# Fitting a nanobody to a DUF2442 domain

How can a binder cover a greasy surface without stranding the charges scattered through it? This site on a DUF2442 domain-containing protein from Alphaproteobacteria mixes methionines and other hydrophobic residues with acidic side chains, which are costly to bury without partners. All structures and binding effects here are computed, not measured.

Target: MIDVVKVLWVQPAGARRLRVRFSNGREGICDLSEMIGRDTPMLAPLADPGFFARAFVQMGTIAWPNGFDIDAIALHDEMLDAGRLEPALGGT

Starting nanobody: QVQLVESGGGLVQAGGSLRLSCAASGRTSSRWGMAWFRQAPGKEREFVAAVRYRGRTIYADSVKGRFTISRDNAKNTVFLQMNSLKPEDTAVYYCAAQKLYVRSVSEEVYQYWGQGTQVTVSS

Computed backbone of the complex, before any changes:
Amino acid sequence: MIDVVKVLWVQPAGARRLRVRFSNGREGICDLSEMIGRDTPMLAPLADPGFFARAFVQMGTIAWPNGFDIDAIALHDEMLDAGRLEPALGGT
Amino acid sequence: QVQLVESGGGLVQAGGSLRLSCAASGRTSSRWGMAWFRQAPGKEREFVAAVRYRGRTIYADSVKGRFTISRDNAKNTVFLQMNSLKPEDTAVYYCAAQKLYVRSVSEEVYQYWGQGTQVTVSS
């Protein structure tokens, strides 16, 4: 049973992709192209690769300087279901 | 493709109650965020309530204690129980959904919208 999952680390892995490591030791690459491809005020800045690369960890989430952030638990479970996470290998 | 259909709107006297339903069709997931927004004539659309992944809820200050959002994942349905209704609650109520894993409740993060259902609260 996984009650809480936090993002420990995030690194750009392309213009619209991030490498993400979670507190349970799982790690993988997520593709945010679908999310970023929409022309909305909050999401439009992420279309710029320089701004996208400024993603950072805040309070266990992934955040951007404009206040946009991503729910760690939802992201983790979506990546797991899509087969985008490596098994927890020696994750202590 | 996702479609959202609201129901349950109508005319009610102040102090009364209504329960809105939003049925989602198409390929949806329990991980999607669902929300209610409302728009009174001549005003900007405003946030009312949201339910996020694993059931966390968020309410606008103007409706806290009176409105309750809930979710039935088995039926892909979101509800808004509205109690102690006031004339100021008169609006078209919209169901909205986001596939994004975001904490913001700004309308701009919601990808899918229903057609709206009218709620009229008479004094």

Numbering runs sequentially along each chain, not by an antibody scheme. Mutations are always in the nanobody, and the residues they contact are the target's.

## Y101I + Q111A

What comes of trimming two CDR3 side chains? The starting design has no reliable placement, so Tyr101 and Gln111 have no known partners.

The mutant is a better predicted binder, and both mutations are kept. Ile101 grazes target Phe68, Asp69 and Asp71, while Ala111 rests against Arg38. Smaller side chains may let the loop settle, though neither can take sole credit.

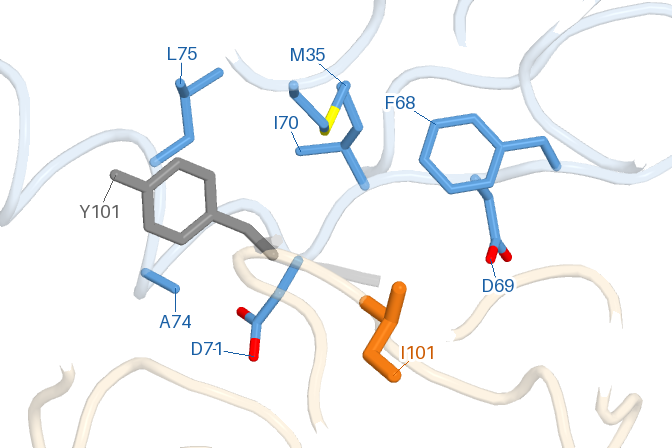
Y101I near target Phe68, Asp69 and Asp71, with the old side chain gray, the new one orange and target residues blue. These views use one predicted model apiece and draw its polar contacts as dashes; the text counts only contacts that most of the models share.

## R27Y + V102W

How do two new aromatics fare? Arg27 in CDR1 forms a salt bridge with target Glu34, and Val102 in CDR3 lies against Asp69, Ile70 and Asp71.

The pair underperforms in silico. Tyr27 finds no steady partner. Trp102 reaches target Met35, Leu46, Trp64, Phe68 and Ile70, but the nanobody's backbone hydrogen bond to Met42 disappears. Lost polar contacts may outweigh the added packing.

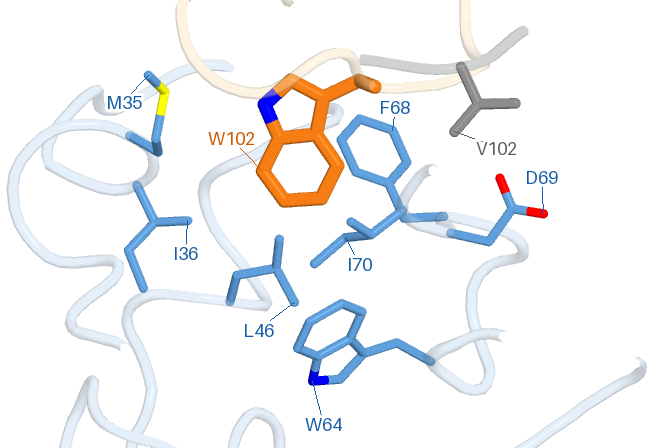
V102W among target Met35, Leu46, Trp64 and Phe68, with the old binder laid onto the new pose.

## Q98N + E108G

What about shortening two polar CDR3 residues? Gln98 brushes target Met35, Thr40 and Leu43. Glu108 leans on Pro41 and Met42, bonding backbone to backbone with the latter.

The mutant is probably a poorer predicted binder. Asn98 hydrogen-bonds to target Arg38, and Gly108 keeps the backbone bond but gives up the packing. These contacts leave the cause unclear.

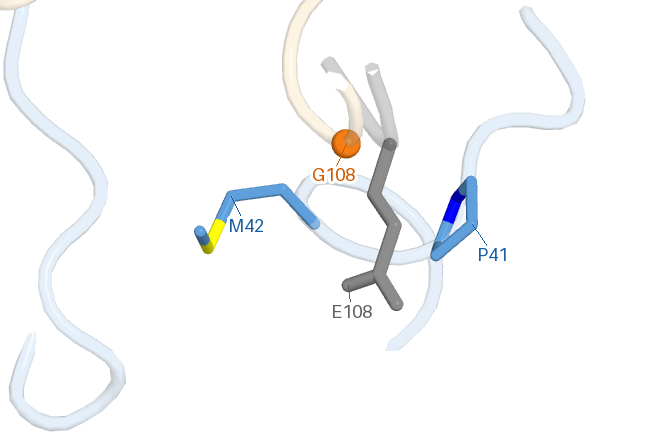
E108G beside target Pro41 and Met42.

## S106E + E108I

Can the acid move along CDR3, with isoleucine taking its place? Ser106 just reaches target Met42, which Glu108 holds through its backbone.

The change is predicted to be strongly deleterious, and no credible complex remains. Branched isoleucine may distort that backbone bond, or Glu106 may sit badly beside methionine.

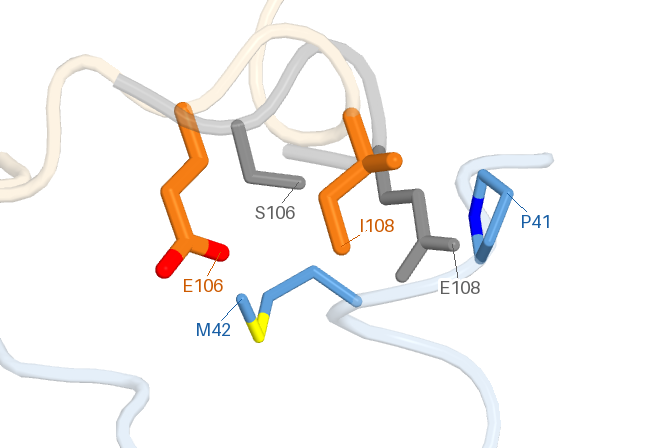
S106E + E108I near target Pro41 and Met42.

## Y53K + L100F

What if CDR2 trades a ring for a charge while CDR3 gains a ring? Tyr53 covers target Ile73, Ala74 and Asp77, hydrogen-bonding to the last. Leu100 touches Met35, Ala74 and Leu75 and bonds to Asp71's backbone.

These mutations are expected to reduce affinity. The placement becomes uncertain, perhaps because lysine lacks a flat packing face or phenylalanine crowds the target helix.

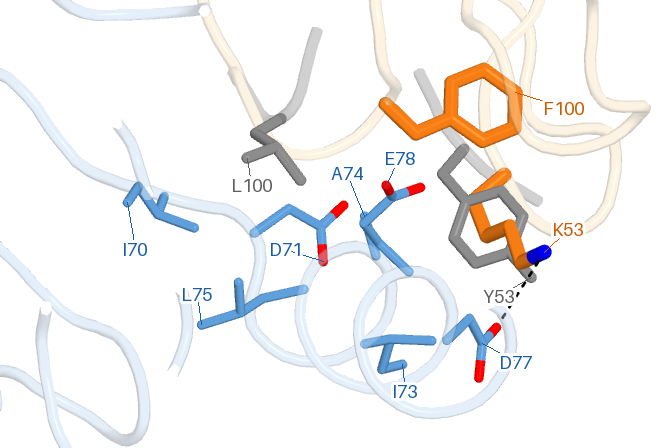
Y53K + L100F near target Ile73, Ala74, Leu75 and Asp77.

## R54E + V102F

How does a charge reversal combine with a larger hydrophobe? Arg54 in CDR2 rests on target Ile2 and Ile73, and Val102 on the Asp69–Asp71 stretch.

This is a far poorer predicted binder, with no dependable pose. Glu54 may be repelled by the acidic surface, and Phe102, like tryptophan, may be too bulky.

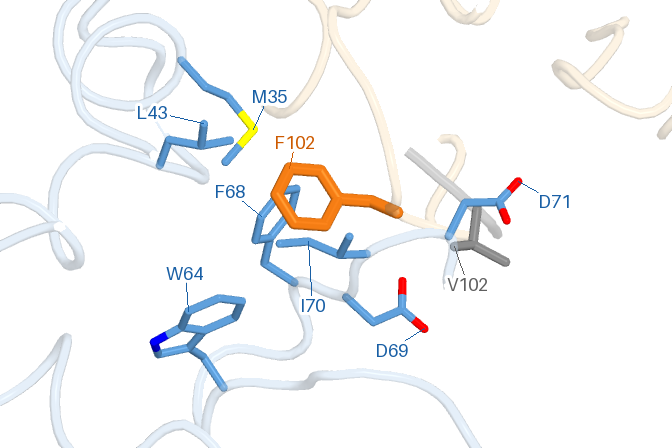
V102F near target Met35, Phe68 and Ile70, with the mutant laid onto the earlier design's pose.

## R54N + A111T

What do two small, neutral polar residues offer? Arg54 reaches target Ile2 and Ile73, while Ala111 sits against Arg38.

The mutant underperforms badly in silico and cannot be placed reliably. Both replacements of Arg54 remove a long, positive side chain, suggesting that it matters, but neither is tested alone.

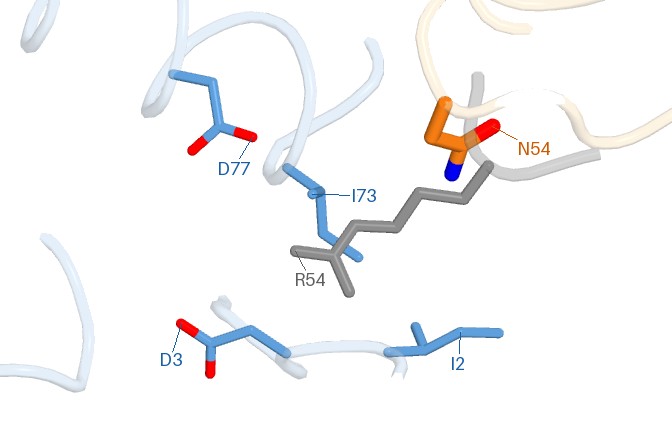
R54N near target Ile2, Ile73 and Asp77.

## L100I + V109I

How much does hydrophobic shape count in CDR3? Leu100 contacts target Met35, Ala74 and Leu75, and Val109 contacts Met42 and Phe68.

A large reduction in affinity is expected, and no convincing pose emerges. Earlier branching at 100 or an extra carbon at 109 may spoil a close fit.

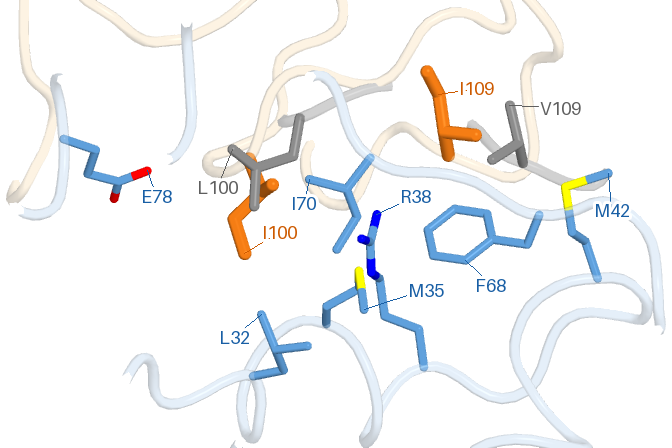
L100I + V109I near target Met35, Met42 and Phe68.

## V102I + S104T

What does one more carbon at each of two CDR3 positions do? Val102 lies along target Asp69–Asp71, and Ser104 has no steady contact.

The pair is predicted to be beneficial and joins the best design so far. Ile102 meets target Met35 and Phe68, while Thr104 hydrogen-bonds to Asp69's side chain and backbone. Nanobody Arg103 also pairs with Asp69's backbone, and the backbone bond to Asp71 shifts from Leu100 to Ile101. The loop seems better aligned with the target strand, although the two contributions cannot be separated.

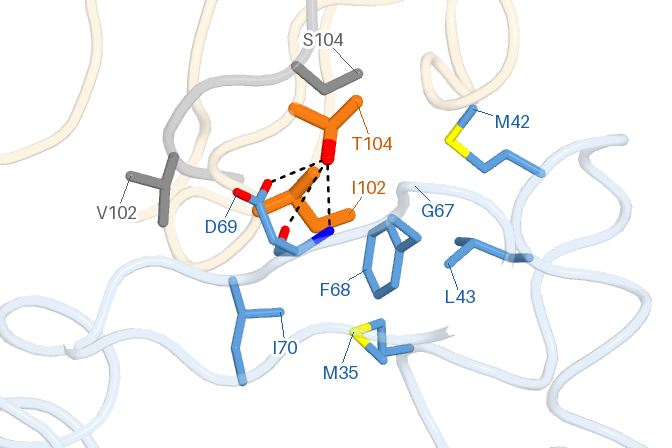
V102I + S104T near target Met35, Phe68 and Asp69, with the old binder laid onto the new pose.

## Y53H

How does histidine compare with tyrosine? Tyr53 covers target Ile73 and Ala74 and hydrogen-bonds to Asp77.

The mutation is predicted to be neutral and is not kept. His53 preserves those contacts, and nanobody Arg56 gains a salt bridge with target Asp71. Either ring apparently serves, since both can pack and donate a hydrogen bond.

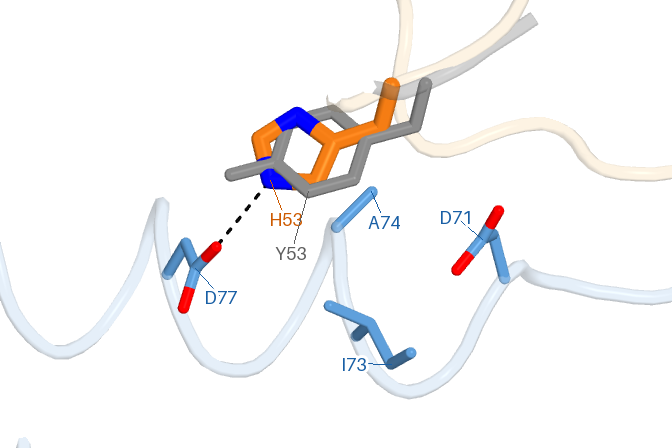
Y53H beside target Ile73, Ala74 and Asp77.

## R31N + Y53F

What are a charge and a hydroxyl worth? Arg31 in CDR1 forms a salt bridge with target Asp81, and Tyr53 bonds to Asp77.

The mutant is a poorer predicted binder. Asn31 has no lasting contact, and Phe53 touches target Asp71, Ile73 and Ala74 but cannot donate a side-chain hydrogen bond. Two acids lose partners, and either loss could be responsible.

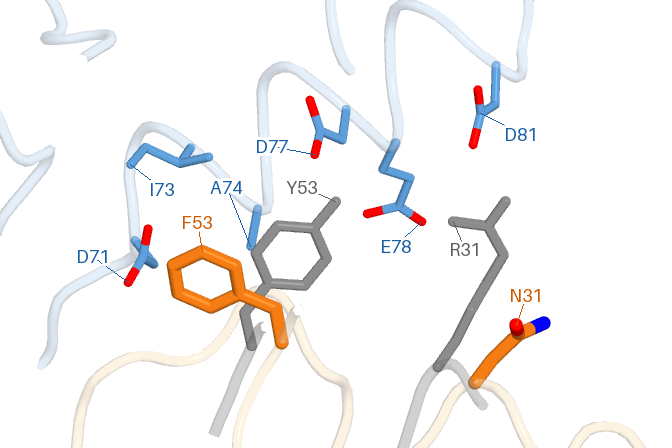
R31N + Y53F near target Ala74, Asp77 and Asp81.

## E108G

What does glycine at 108 do on its own? Glu108 still leans on target Pro41 and Met42, bonding to the latter's backbone.

It outperforms the best design so far in silico and is carried forward. Gly108 keeps that bond and adds one from its backbone to target Thr40, while nanobody Thr104 now touches Met42. Glycine probably allows a closer approach. Its earlier showing may reflect Q98N, or the different CDR3 it then sat in.

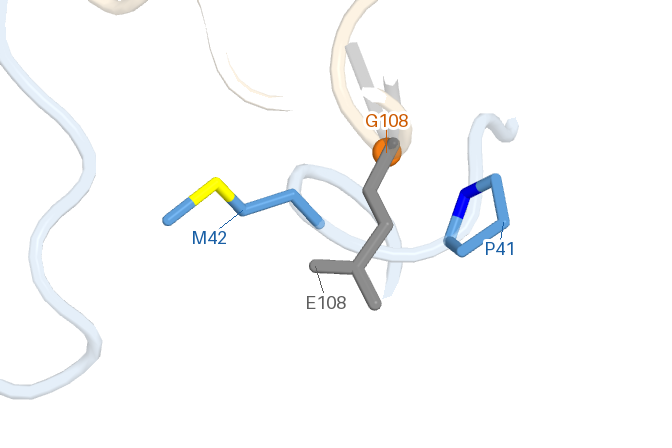
E108G next to target Pro41 and Met42.

## K99H + S106A

What happens when CDR3 gives up a lysine and a hydroxyl? Lys99 forms salt bridges with target Glu34 and Glu78 and touches Met35. Ser106 skims Met42.

Expected affinity is about unchanged, so neither mutation is kept. His99 retains only the Met35 contact, Ala106 still skims Met42, and nanobody Ile101 gains contact with target Ile70. The salt bridges may add little, or their loss may be offset.

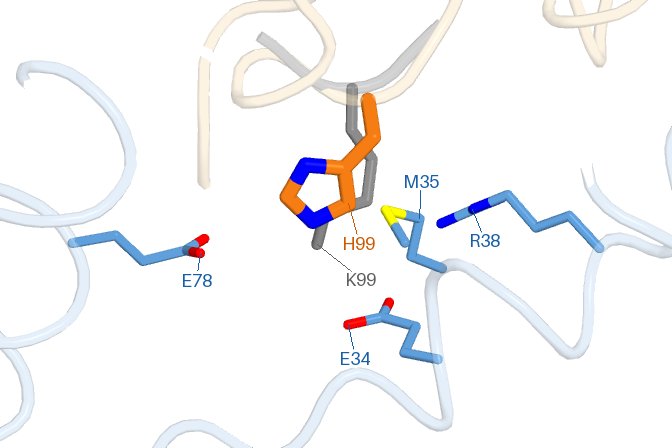
K99H near target Glu34, Met35 and Glu78.

## I101W

How does tryptophan suit position 101? Ile101 nestles against target Ala74, Leu75 and Glu78 and bonds to Asp71's backbone.

The mutation is predicted to be highly deleterious. Trp101 keeps these contacts, adds target Leu32, Met35 and Ile70, and hydrogen-bonds to Glu78, while nanobody Trp32 loses Arg38. The contacts hardly explain so large a drop, though the bulky ring may strain the fit.

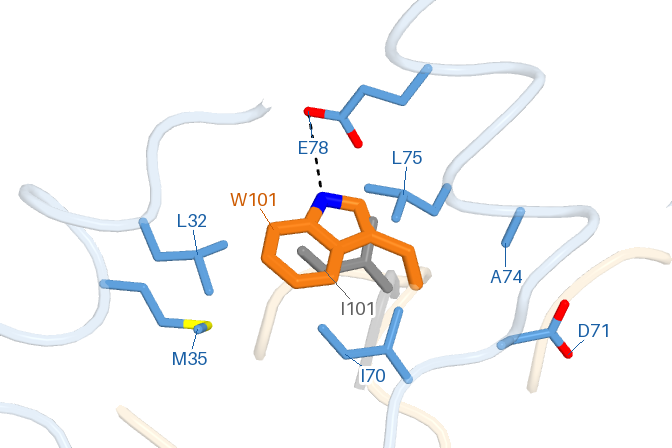
I101W among target Leu32, Met35, Ile70, Leu75 and Glu78.

## G108I

What if position 108 takes a branched side chain? Gly108 uses its backbone to bond with target Thr40 and Met42.

The mutant underperforms severely in silico, losing any trustworthy pose. Glutamate is tolerated here, so branching next to the backbone is the likelier problem. Isoleucine alone could also account for the S106E + E108I result.

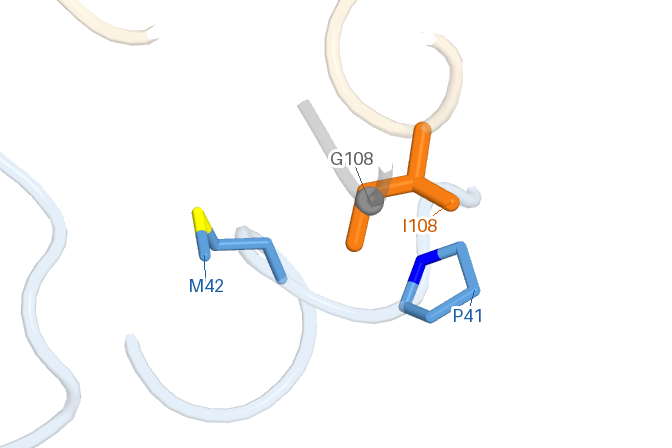
G108I beside target Pro41 and Met42.

## Y53R + Y112W

How do arginine and tryptophan compare with two tyrosines? Tyr53 hydrogen-bonds to target Asp77, and Tyr112, at the end of CDR3, to Arg38.

Affinity is expected to fall. Arg53 forms a salt bridge with target Asp71 but leaves Asp77, and Trp112 merely rests against Arg38. The new contacts apparently do not repay the lost hydrogen bonds.

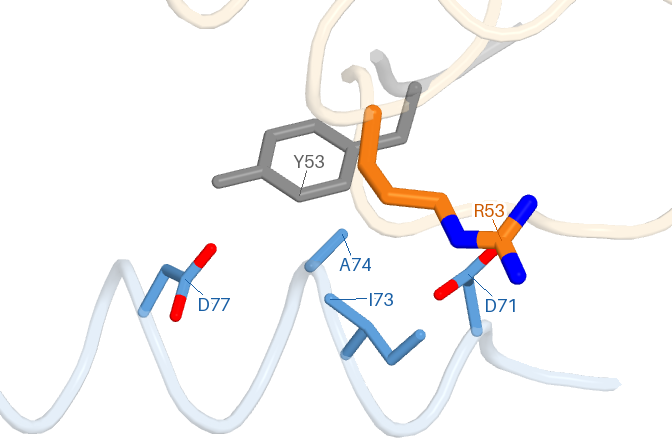
Y53R near target Asp71, Ile73, Ala74 and Asp77.

## Q98H + I102L

What follows from a new ring and a leucine in CDR3? Gln98 lightly contacts target Arg38, Thr40 and Leu43, while Ile102 sits against Met35 and Phe68.

The result is a poorer predicted binder. His98 touches target Met35 and bonds to its backbone, Leu102 shifts to Asp69–Asp71, and nanobody Ile101 loses its backbone bond to Asp71. Either mutation may pull the loop out of alignment.

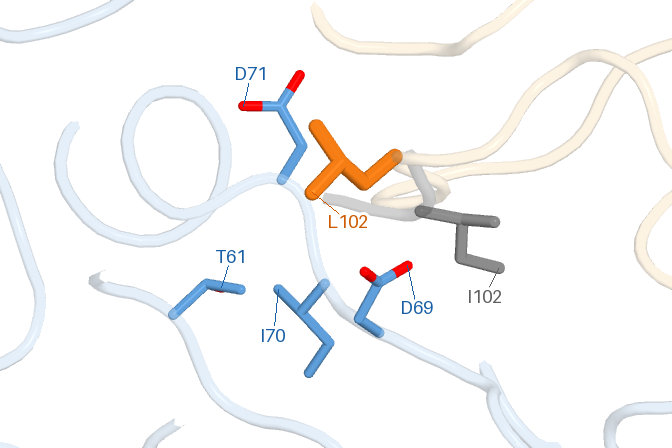
I102L near target Asp69, Ile70 and Asp71, with the old binder laid onto the new pose.

## What this target wants

The best design overall carries Y101I + V102I + S104T + E108G + Q111A. It is a far better predicted binder than the start, with a moderately confident modelled interface.

Final nanobody: QVQLVESGGGLVQAGGSLRLSCAASGRTSSRWGMAWFRQAPGKEREFVAAVRYRGRTIYADSVKGRFTISRDNAKNTVFLQMNSLKPEDTAVYYCAAQKLIIRTVSEGVYAYWGQGTQVTVSS

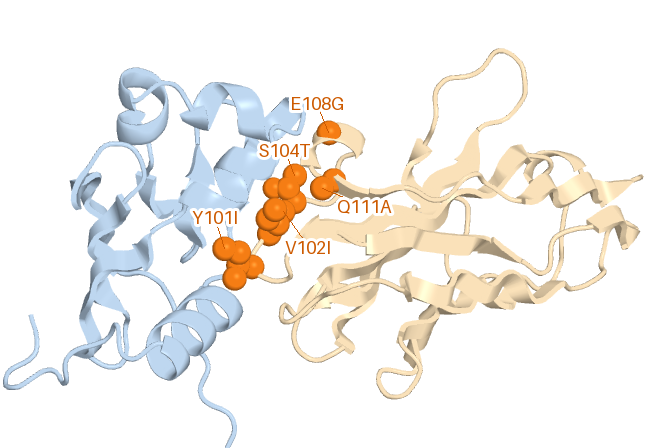
The final complex, with the target pale blue, the nanobody pale orange and side chains that differ from the start as orange spheres.

The predictions favor a CDR3 that follows the target's backbone, with Ile101 bonding to Asp71, and Arg103 and Thr104 to Asp69. Mid-sized aliphatic residues supply the packing: Ile101 against target Ala74 and Leu75, Ile102 against Met35 and Phe68, and Val109 against Met42 and Phe68. Glycine is preferred at 108, bonding to target Thr40 and Met42.

Around that core, they favor a hydrogen-bonding ring at 53, tyrosine or histidine, and arginine at 54, both facing target Asp77. Nanobody Trp32, Ala111 and Tyr112 surround target Arg38, while Lys99's salt bridges appear negotiable.

The clearest things to avoid are tryptophan at 101 and isoleucine at 108. Paired mutations also caution against aromatics at 102, replacing Leu100 or Arg54, and stripping partners from the target's acids. In these models, extra contacts count for less than a well-fitting loop.